User: Which surface of the target, a PTS EIIB type-3 domain-containing protein from Lactobacillaceae, does this 68-residue minibinder cover?

Target: MLFYKYQLSTGDAIMKNVLLVCGQGISSQLFLGEAKRTAETQRVPLHFSATSLMEVTPELLAEQDLVLLAPQVAYQAKMRAKIGDQVQTAPIPNDIYGWLNSQALVKYACHQLNFAPAAVTVAY

Starting binder: NDDLESMSPEDAEREVRRFKRLAKLLFAEMRRDLRAAGEMSPAEIERFVDSFDKIAEGRIAQIRKAGQ

Co-folded model of the target and the binder:
Amino acid sequence: MLFYKYQLSTGDAIMKNVLLVCGQGISSQLFLGEAKRTAETQRVPLHFSATSLMEVTPELLAEQDLVLLAPQVAYQAKMRAKIGDQVQTAPIPNDIYGWLNSQALVKYACHQLNFAPAAVTVAY
Amino acid sequence: NDDLESMSPEDAEREVRRFKRLAKLLFAEMRRDLRAAGEMSPAEIERFVDSFDKIAEGRIAQIRKAGQ
């Protein structure tokens, strides 16, 4: 019986790059710090970064596996045009964003990525 | 694991003050972003932000409950 965490230890897991985008970067920077700490504590192989809508470039997007949008920018036509179909993109749910809920954000990011990290199968 | 399980009344008050500061910054950014986009009327912007204000009040109530 193989323990998957040996095969895909945190160091061996494919790190996924998650970019948080808001309009100005102030609230996303605050959320970013909590999200990084949560991912480390829970041993989730997500690398969070944050930027403002104005600083998004194709080069930055090319580095990302997932882009998460603050609710106030998620539905703007300018945002859709700027990101296009280059990378998987999703809005942050209102309750996650409004609570600044970093634990839920990390879980949401994993769900969006269809992430199956070193899934620890609890063998009985 | 549960950040809100239980805390001293002093710690709960401190967390409420911290969260209120963050929420204030959050709402100010939301208004600015929505205004700059030009896709919503002023009334629509305030309804949008108000929905998040209600979410934040729920968080504050939960933190206070954790302080017993």

Model: Its two helices lie across the target's Gly23 to Leu30, Pro71 to Gln76, and Asn94 to Leu100. All the structures and outcomes here are computed predictions, plausible but untested by measurement.

User: The first step mutates binder Asp3 to Gln, in a loop that grazes target Gln103. Would you expect that to destabilise the complex?

Model: No, predicted stability stays about the same. Gln3 has no lasting contact, so this position probably contributes little. The starting design remains the running best.

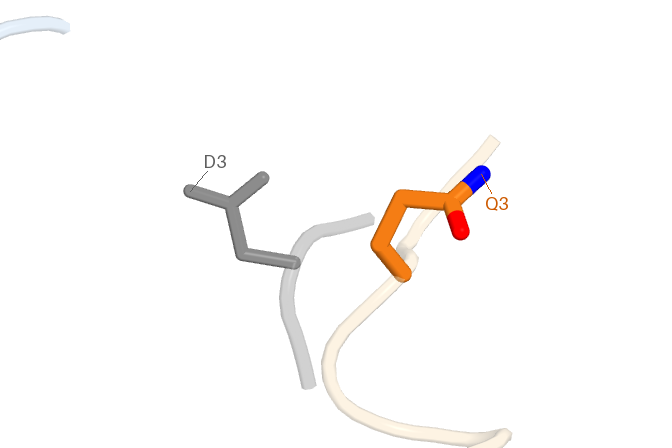
Asp3 to Gln, with the old binder overlaid on the new pose, the old side chain gray and the new orange; target residues, blue in close-ups, are too distant to appear. The close-ups each come from a single predicted structure, whose polar contacts are dashed; a bond that most other predictions lack is treated as absent in the text.

User: Binder Arg59, in the second helix, rests against target Trp99. What does Arg59 to His do to the interaction?

Model: It is predicted to tighten it greatly, making this the running best. His59 also lies against Trp99, and binder Leu22 gains a backbone hydrogen bond with target Ser27, while some other contacts drop out. A compact ring may suit the indole better than a long, charged chain.

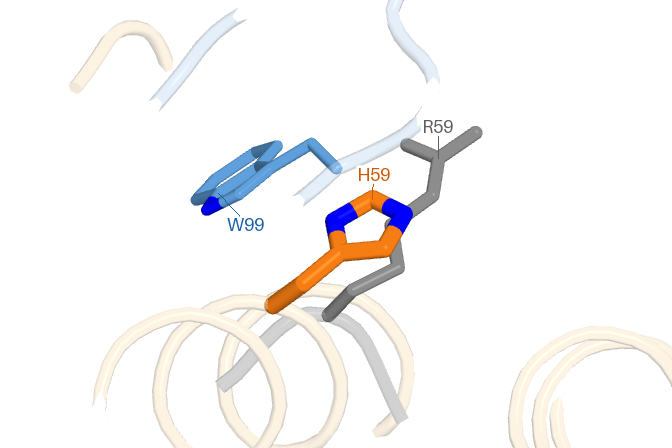
Arg59 to His beside target Trp99.

User: Binder Leu34, in the first helix, touches target Gln72. Does Leu34 to Pro make a better or a worse binder?

Model: A far worse one in the prediction, with no reliable placement on the target. Proline lacks a backbone NH and probably distorts the helix, besides losing leucine's packing.

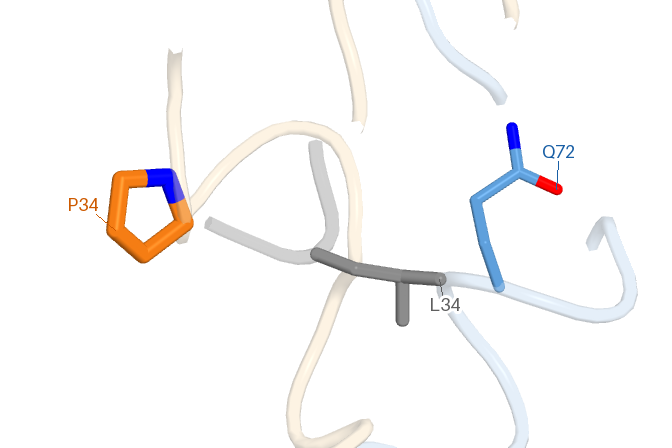
Leu34 to Pro, overlaid on the earlier pose, near target Gln72.

User: Next come Glu29 to Gln, Asp33 to Ala and Ala37 to Leu. The old residues hydrogen-bond to target Ser28, hydrogen-bond to target Gln72 and touch target Gln76, respectively. Is the complex destabilised?

Model: Yes, likely severely, and the model cannot settle on a pose. Removing both carboxylates may undo the polar anchoring, though no mutation is isolated.

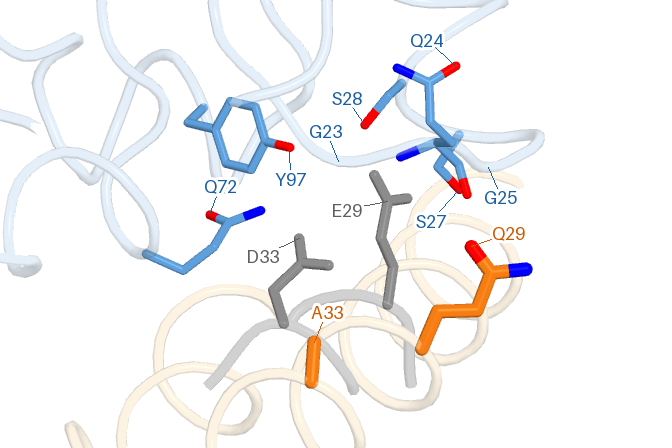
Glu29 to Gln and Asp33 to Ala, overlaid on the earlier pose, near target Gly23, Ser28 and Gln72.

User: What about Glu39 to Asp, Phe48 to Val and His59 to Val? On the target, Glu39 touches Gln76 and bonds to Ala77's backbone, Phe48 covers Pro71 and Gln72, and His59 meets Trp99.

Model: The modelled interaction loosens greatly, leaving no dependable pose. All three side chains shrink, so they may fall short of their partners.

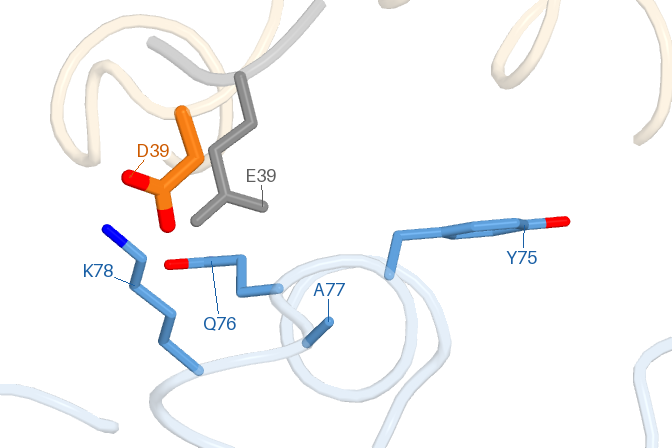
Glu39 to Asp near target Gln76, Ala77 and Lys78.

User: Binder Ala37 sits against target Gln76. Is Ala37 to Asn alone better or worse?

Model: Neither; predicted binding is comparable, and the running best stands. Asn37 adds hydrogen bonds to target Tyr75 and Gln76, but these may merely replace bonds to water.

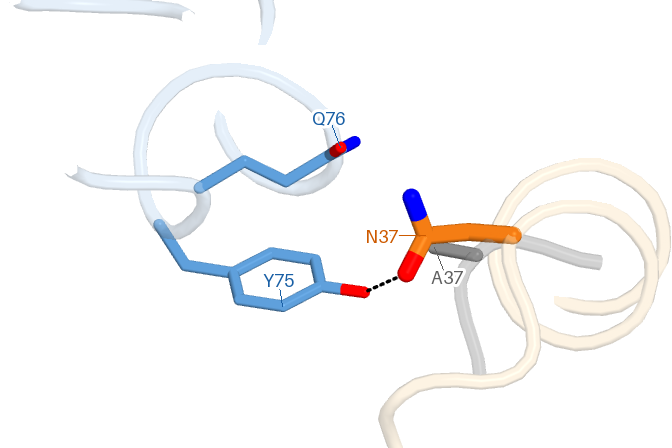
Ala37 to Asn beside target Tyr75 and Gln76.

User: Would Met30 to Tyr, Ala37 to Gly and Glu39 to Gln destabilise the complex? Met30 touches target Tyr97, Ala37 touches target Gln76, and Glu39 meets target Gln76 and Ala77.

Model: Yes, the predicted loss is large, and no convincing pose emerges. Crowding by tyrosine, a helix loosened by glycine or the lost charge could each contribute.

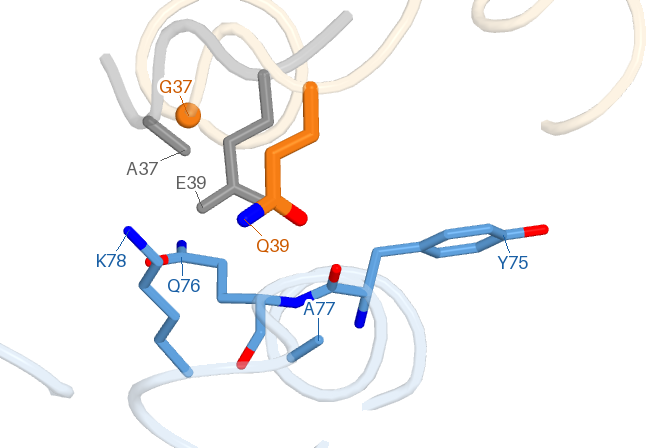
Glu39 to Gln and Ala37 to Gly near target Tyr75 to Lys78.

User: Say what Asp3 to Glu, Ala28 to Lys and His59 to Arg do. Only His59 has a steady target partner, Trp99.

Model: They are expected to loosen the interaction greatly. Glu3 and Lys28 make no steady contact, and Arg59 meets Trp99. Hydrogen bonds from binder Leu22, Glu29 and Glu39 go, though Glu29 regains one to target Ser27. This fits the earlier preference for histidine, without isolating it.

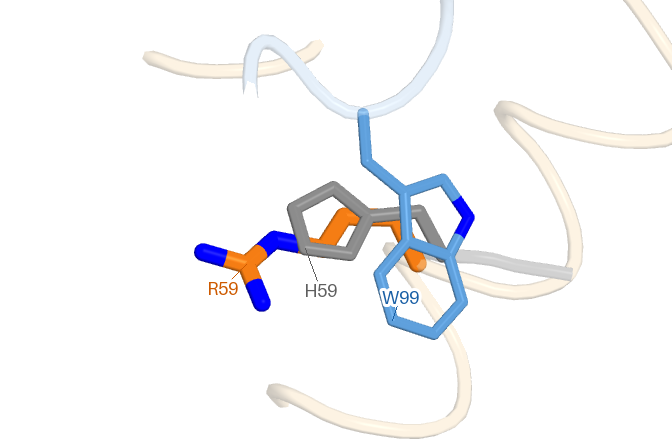
His59 to Arg beside target Trp99.

User: Binder Phe27, in the first helix, has no regular contact with the target. How does Phe27 to Met compare?

Model: It gives a better predicted binder and becomes the running best. Met27 also stays off the target, so contacts don't explain the gain; packing within the binder might.

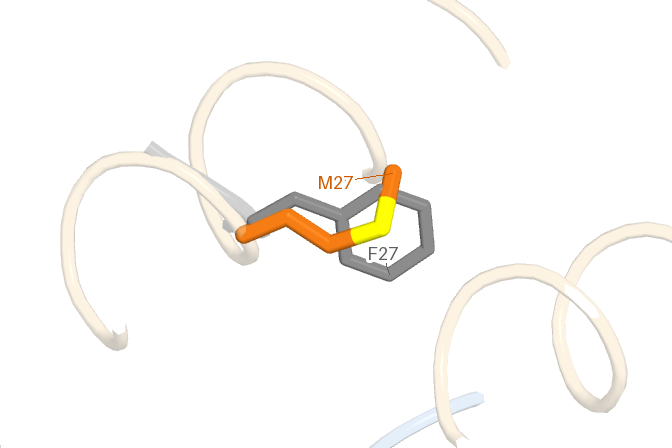
Phe27 to Met, with no target residue near enough to draw.

User: Do Asp2 to Glu, Met30 to Gln and Gln62 to Ala destabilise the complex? Asp2 is off the interface, Met30 touches target Gln72 and Tyr97, and Gln62 touches target Trp99.

Model: No, stability likely stays the same, and none is carried forward. Gln30 keeps both partners and adds a hydrogen bond to Gln72, while Ala62 hardly reaches Trp99 and Glu2 stays clear. A gain and a loss may cancel.

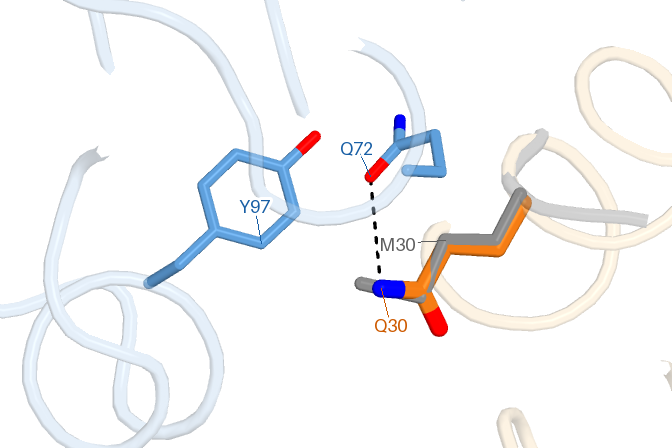
Met30 to Gln beside target Gln72 and Tyr97.

User: Binder Glu29 hydrogen-bonds to the backbone of target Ile26 and Ser27, and to target Ser28. What does Glu29 to Arg do?

Model: It sharply loosens the modelled interaction. Arg29 only leans on Ile26, and those hydrogen bonds vanish. The target residues begin a helix, where free backbone NH groups probably favor a carboxylate over a positive donor.

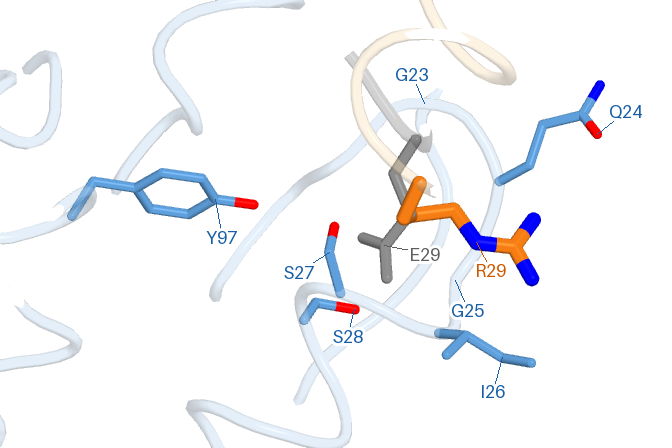
Glu29 to Arg near target Gly23 to Ser28.

User: Are Glu13 to Ala, Lys20 to Arg and Met30 to Gln together better or worse? Only Met30 steadily touches the target, at Gln72 and Tyr97.

Model: Better, by prediction, and all three enter the running best. Gln30 again adds its bond to Gln72, while Ala13 and Arg20 stay off the target. Since Gln30 also appeared in a neutral step, the credit remains unassigned.

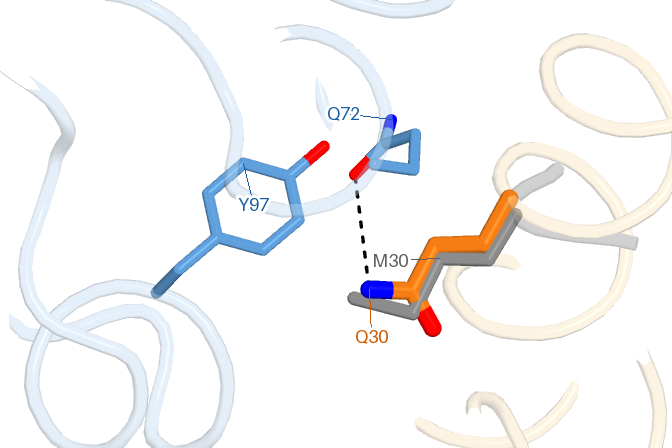
Met30 to Gln with target Gln72 and Tyr97.

User: Would Glu29 to Asp, Gln30 to Gly and Phe48 to Tyr destabilise the complex? On the target, Glu29 bonds to Ile26 through Ser28, Gln30 meets Gln72 and Tyr97, and Phe48 covers Pro71, Gln72 and Tyr75.

Model: Yes, likely by a lot; the binder's position becomes uncertain. Aspartate keeps the charge but may lack the reach, glycine removes a contacting side chain, and tyrosine's hydroxyl may not fit.

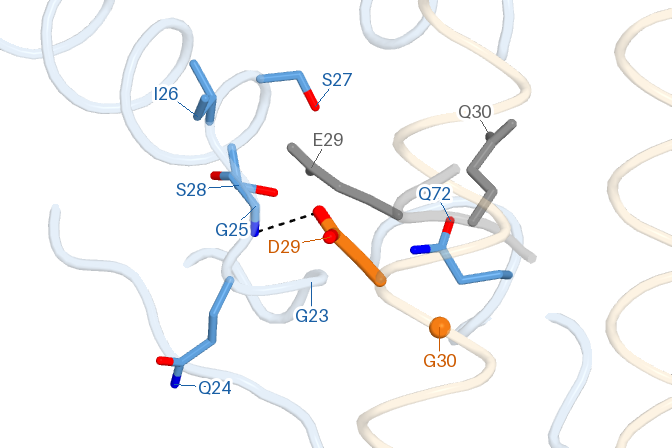
Glu29 to Asp and Gln30 to Gly near target Ile26 to Ser28 and Gln72.

User: What do Leu25 to Gln, Glu29 to Gln and Phe52 to Tyr do? Leu25 touches target Ile26, Glu29 caps that same helix, and Phe52 sits among target Pro71, Asn94, Tyr97 and Gly98.

Model: They loosen the predicted interaction greatly. Tyr52 keeps its neighbours and adds a hydrogen bond to Asn94, but Gln25 leaves Ile26, and Gln29 merely touches target Ser27. The lost cap is a plausible cause, though not an isolated one.

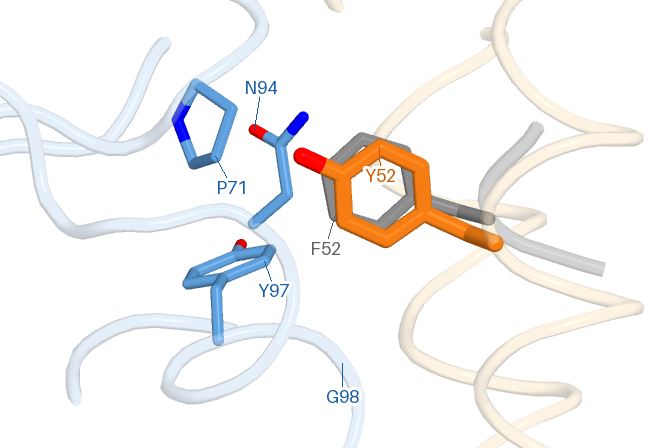
Phe52 to Tyr among target Pro71, Asn94, Tyr97 and Gly98.

User: Now take Glu29 to Gln, Glu39 to Ile and Phe52 to Glu. Besides that cap and Phe52's pocket, this involves Glu39's bonds to the backbone of target Ala77 and Lys78. Better or worse?

Model: Far worse in the model, which finds no trustworthy pose. Isoleucine's side chain cannot hydrogen-bond, glutamine lacks the cap's charge, and burying Glu52 is probably costly.

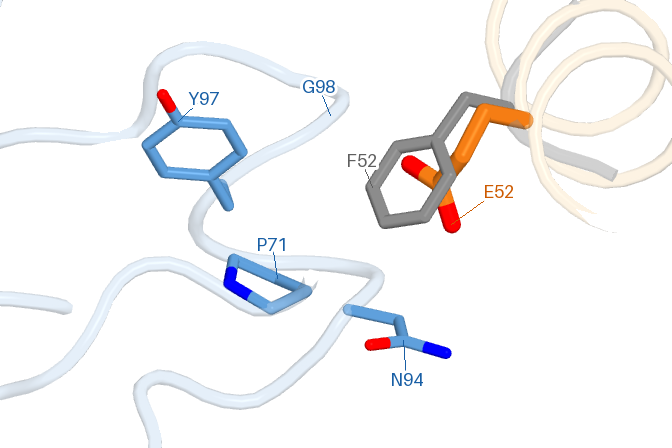
Phe52 to Glu, overlaid on the earlier pose, among target Pro71, Asn94, Tyr97 and Gly98.

User: Binder Leu22 packs against target Leu30 and Leu100. Would Leu22 to Glu destabilise the complex, combined with Glu29 to Asp at the cap and Phe52 to Arg in the pocket?

Model: Yes, a large loss is predicted, with no clear binding arrangement. Charges at two hydrophobic contacts and a shorter cap could all be responsible.

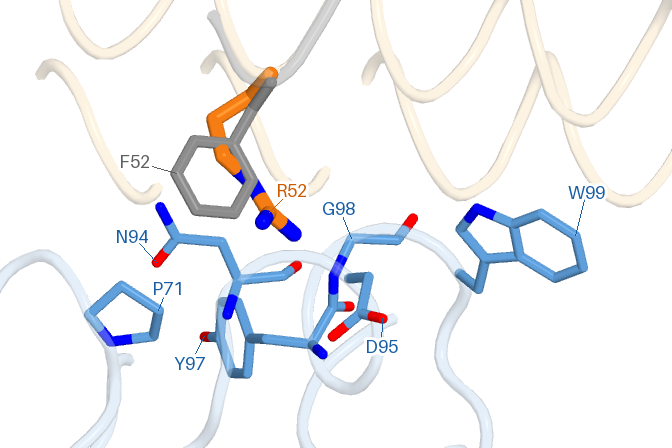
Phe52 to Arg, overlaid on the earlier pose, near target Pro71 and Asn94 to Trp99.

User: Binder Phe19, in the first helix, lies against target Trp99. Say what Phe19 to Asn does.

Model: It loosens the computed interaction. Asn19 scarcely reaches Trp99, and binder Leu22 trades target Leu30 and Ser27 for that tryptophan. A small amide probably cannot replace the ring's broad hydrophobic face.

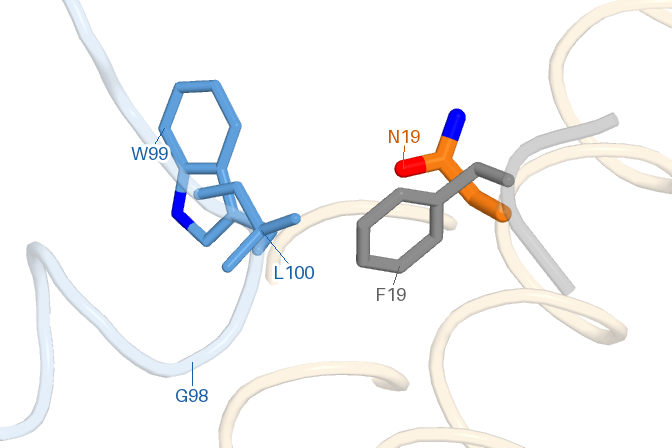
Phe19 to Asn near target Gly98, Trp99 and Leu100.

User: Binder Leu34 still touches target Gln72. Does Leu34 to Tyr give a better or a worse binder?

Model: A much worse one, the model predicts, without a credible pose. Tyrosine may be too bulky here. Together with the proline result, this suggests a need for a medium-sized, helix-friendly residue.

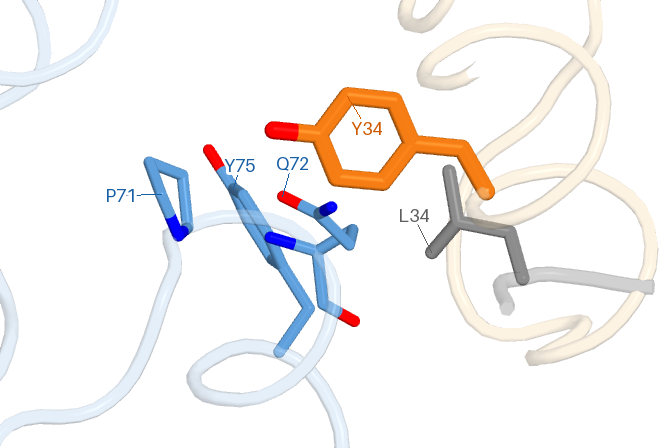
Leu34 to Tyr near target Pro71, Gln72 and Tyr75.

User: Binder Arg32 hydrogen-bonds to the backbone of target Gln24. Would Arg32 to Thr destabilise the complex?

Model: No, predicted stability holds, and the running best is unchanged. Thr32 loses touch with the target, and binder Asp33 and Glu39 shed some contacts too. Those particular links seem dispensable.

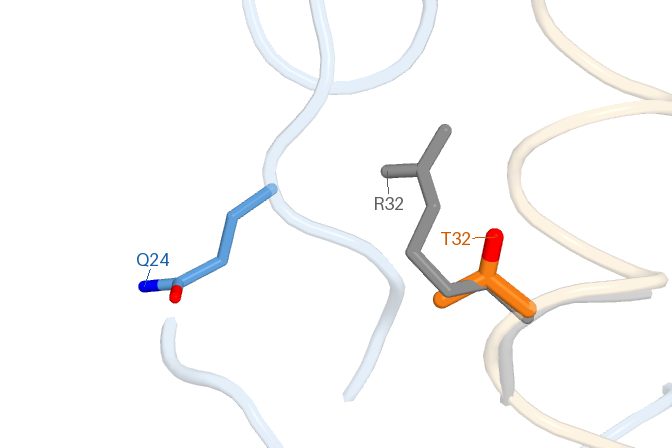
Arg32 to Thr near target Gln24.

User: Which design comes out best overall?

Model: The one carrying Glu13 to Ala, Lys20 to Arg, Phe27 to Met, Met30 to Gln and Arg59 to His. It is predicted to bind far better than the start, with a confidently modelled interface.

Final binder: NDDLESMSPEDAAREVRRFRRLAKLLMAEQRRDLRAAGEMSPAEIERFVDSFDKIAEGHIAQIRKAGQ

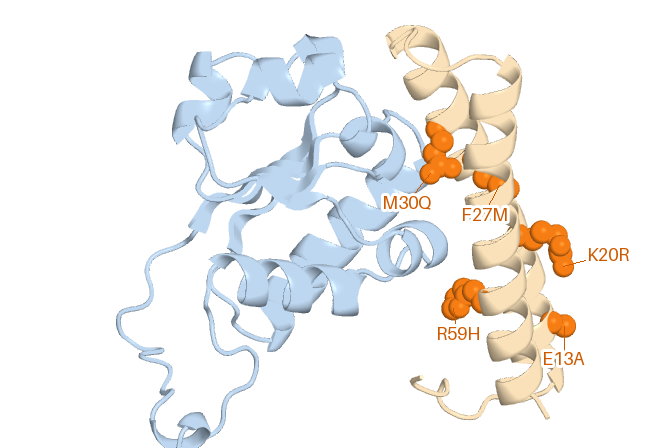
The whole final complex, target pale blue and binder pale orange, with side chains that differ from the start as orange spheres.

User: So what does this target want from a binder?

Model: The predictions favor binder Glu29 capping the helix at target Ile26 to Ser28. Around target Trp99, they favor the rings of binder Phe19 and His59, and beside target Gln72, the medium-sized binder Leu34. Away from the interface, binder Met27 is preferred to phenylalanine.

Other preferences rest on combined mutations and are less certain. Binder Leu22 and Leu25 cover target Leu30, Leu100 and Ile26, while binder Phe48 and Phe52 supply aromatic packing around target Pro71. Binder Gln30 and Asp33 offer hydrogen bonds to target Gln72, and binder Glu39 reaches the backbone of target Ala77 and Lys78.

On the binder, the predictions argue against arginine at 29 or 59, asparagine at 19, proline or tyrosine at 34 and, more tentatively, any other replacement of Glu29 or a charge at 22 or 52. An extra hydrogen bond at the edge, as from Asn37, need not improve predicted binding.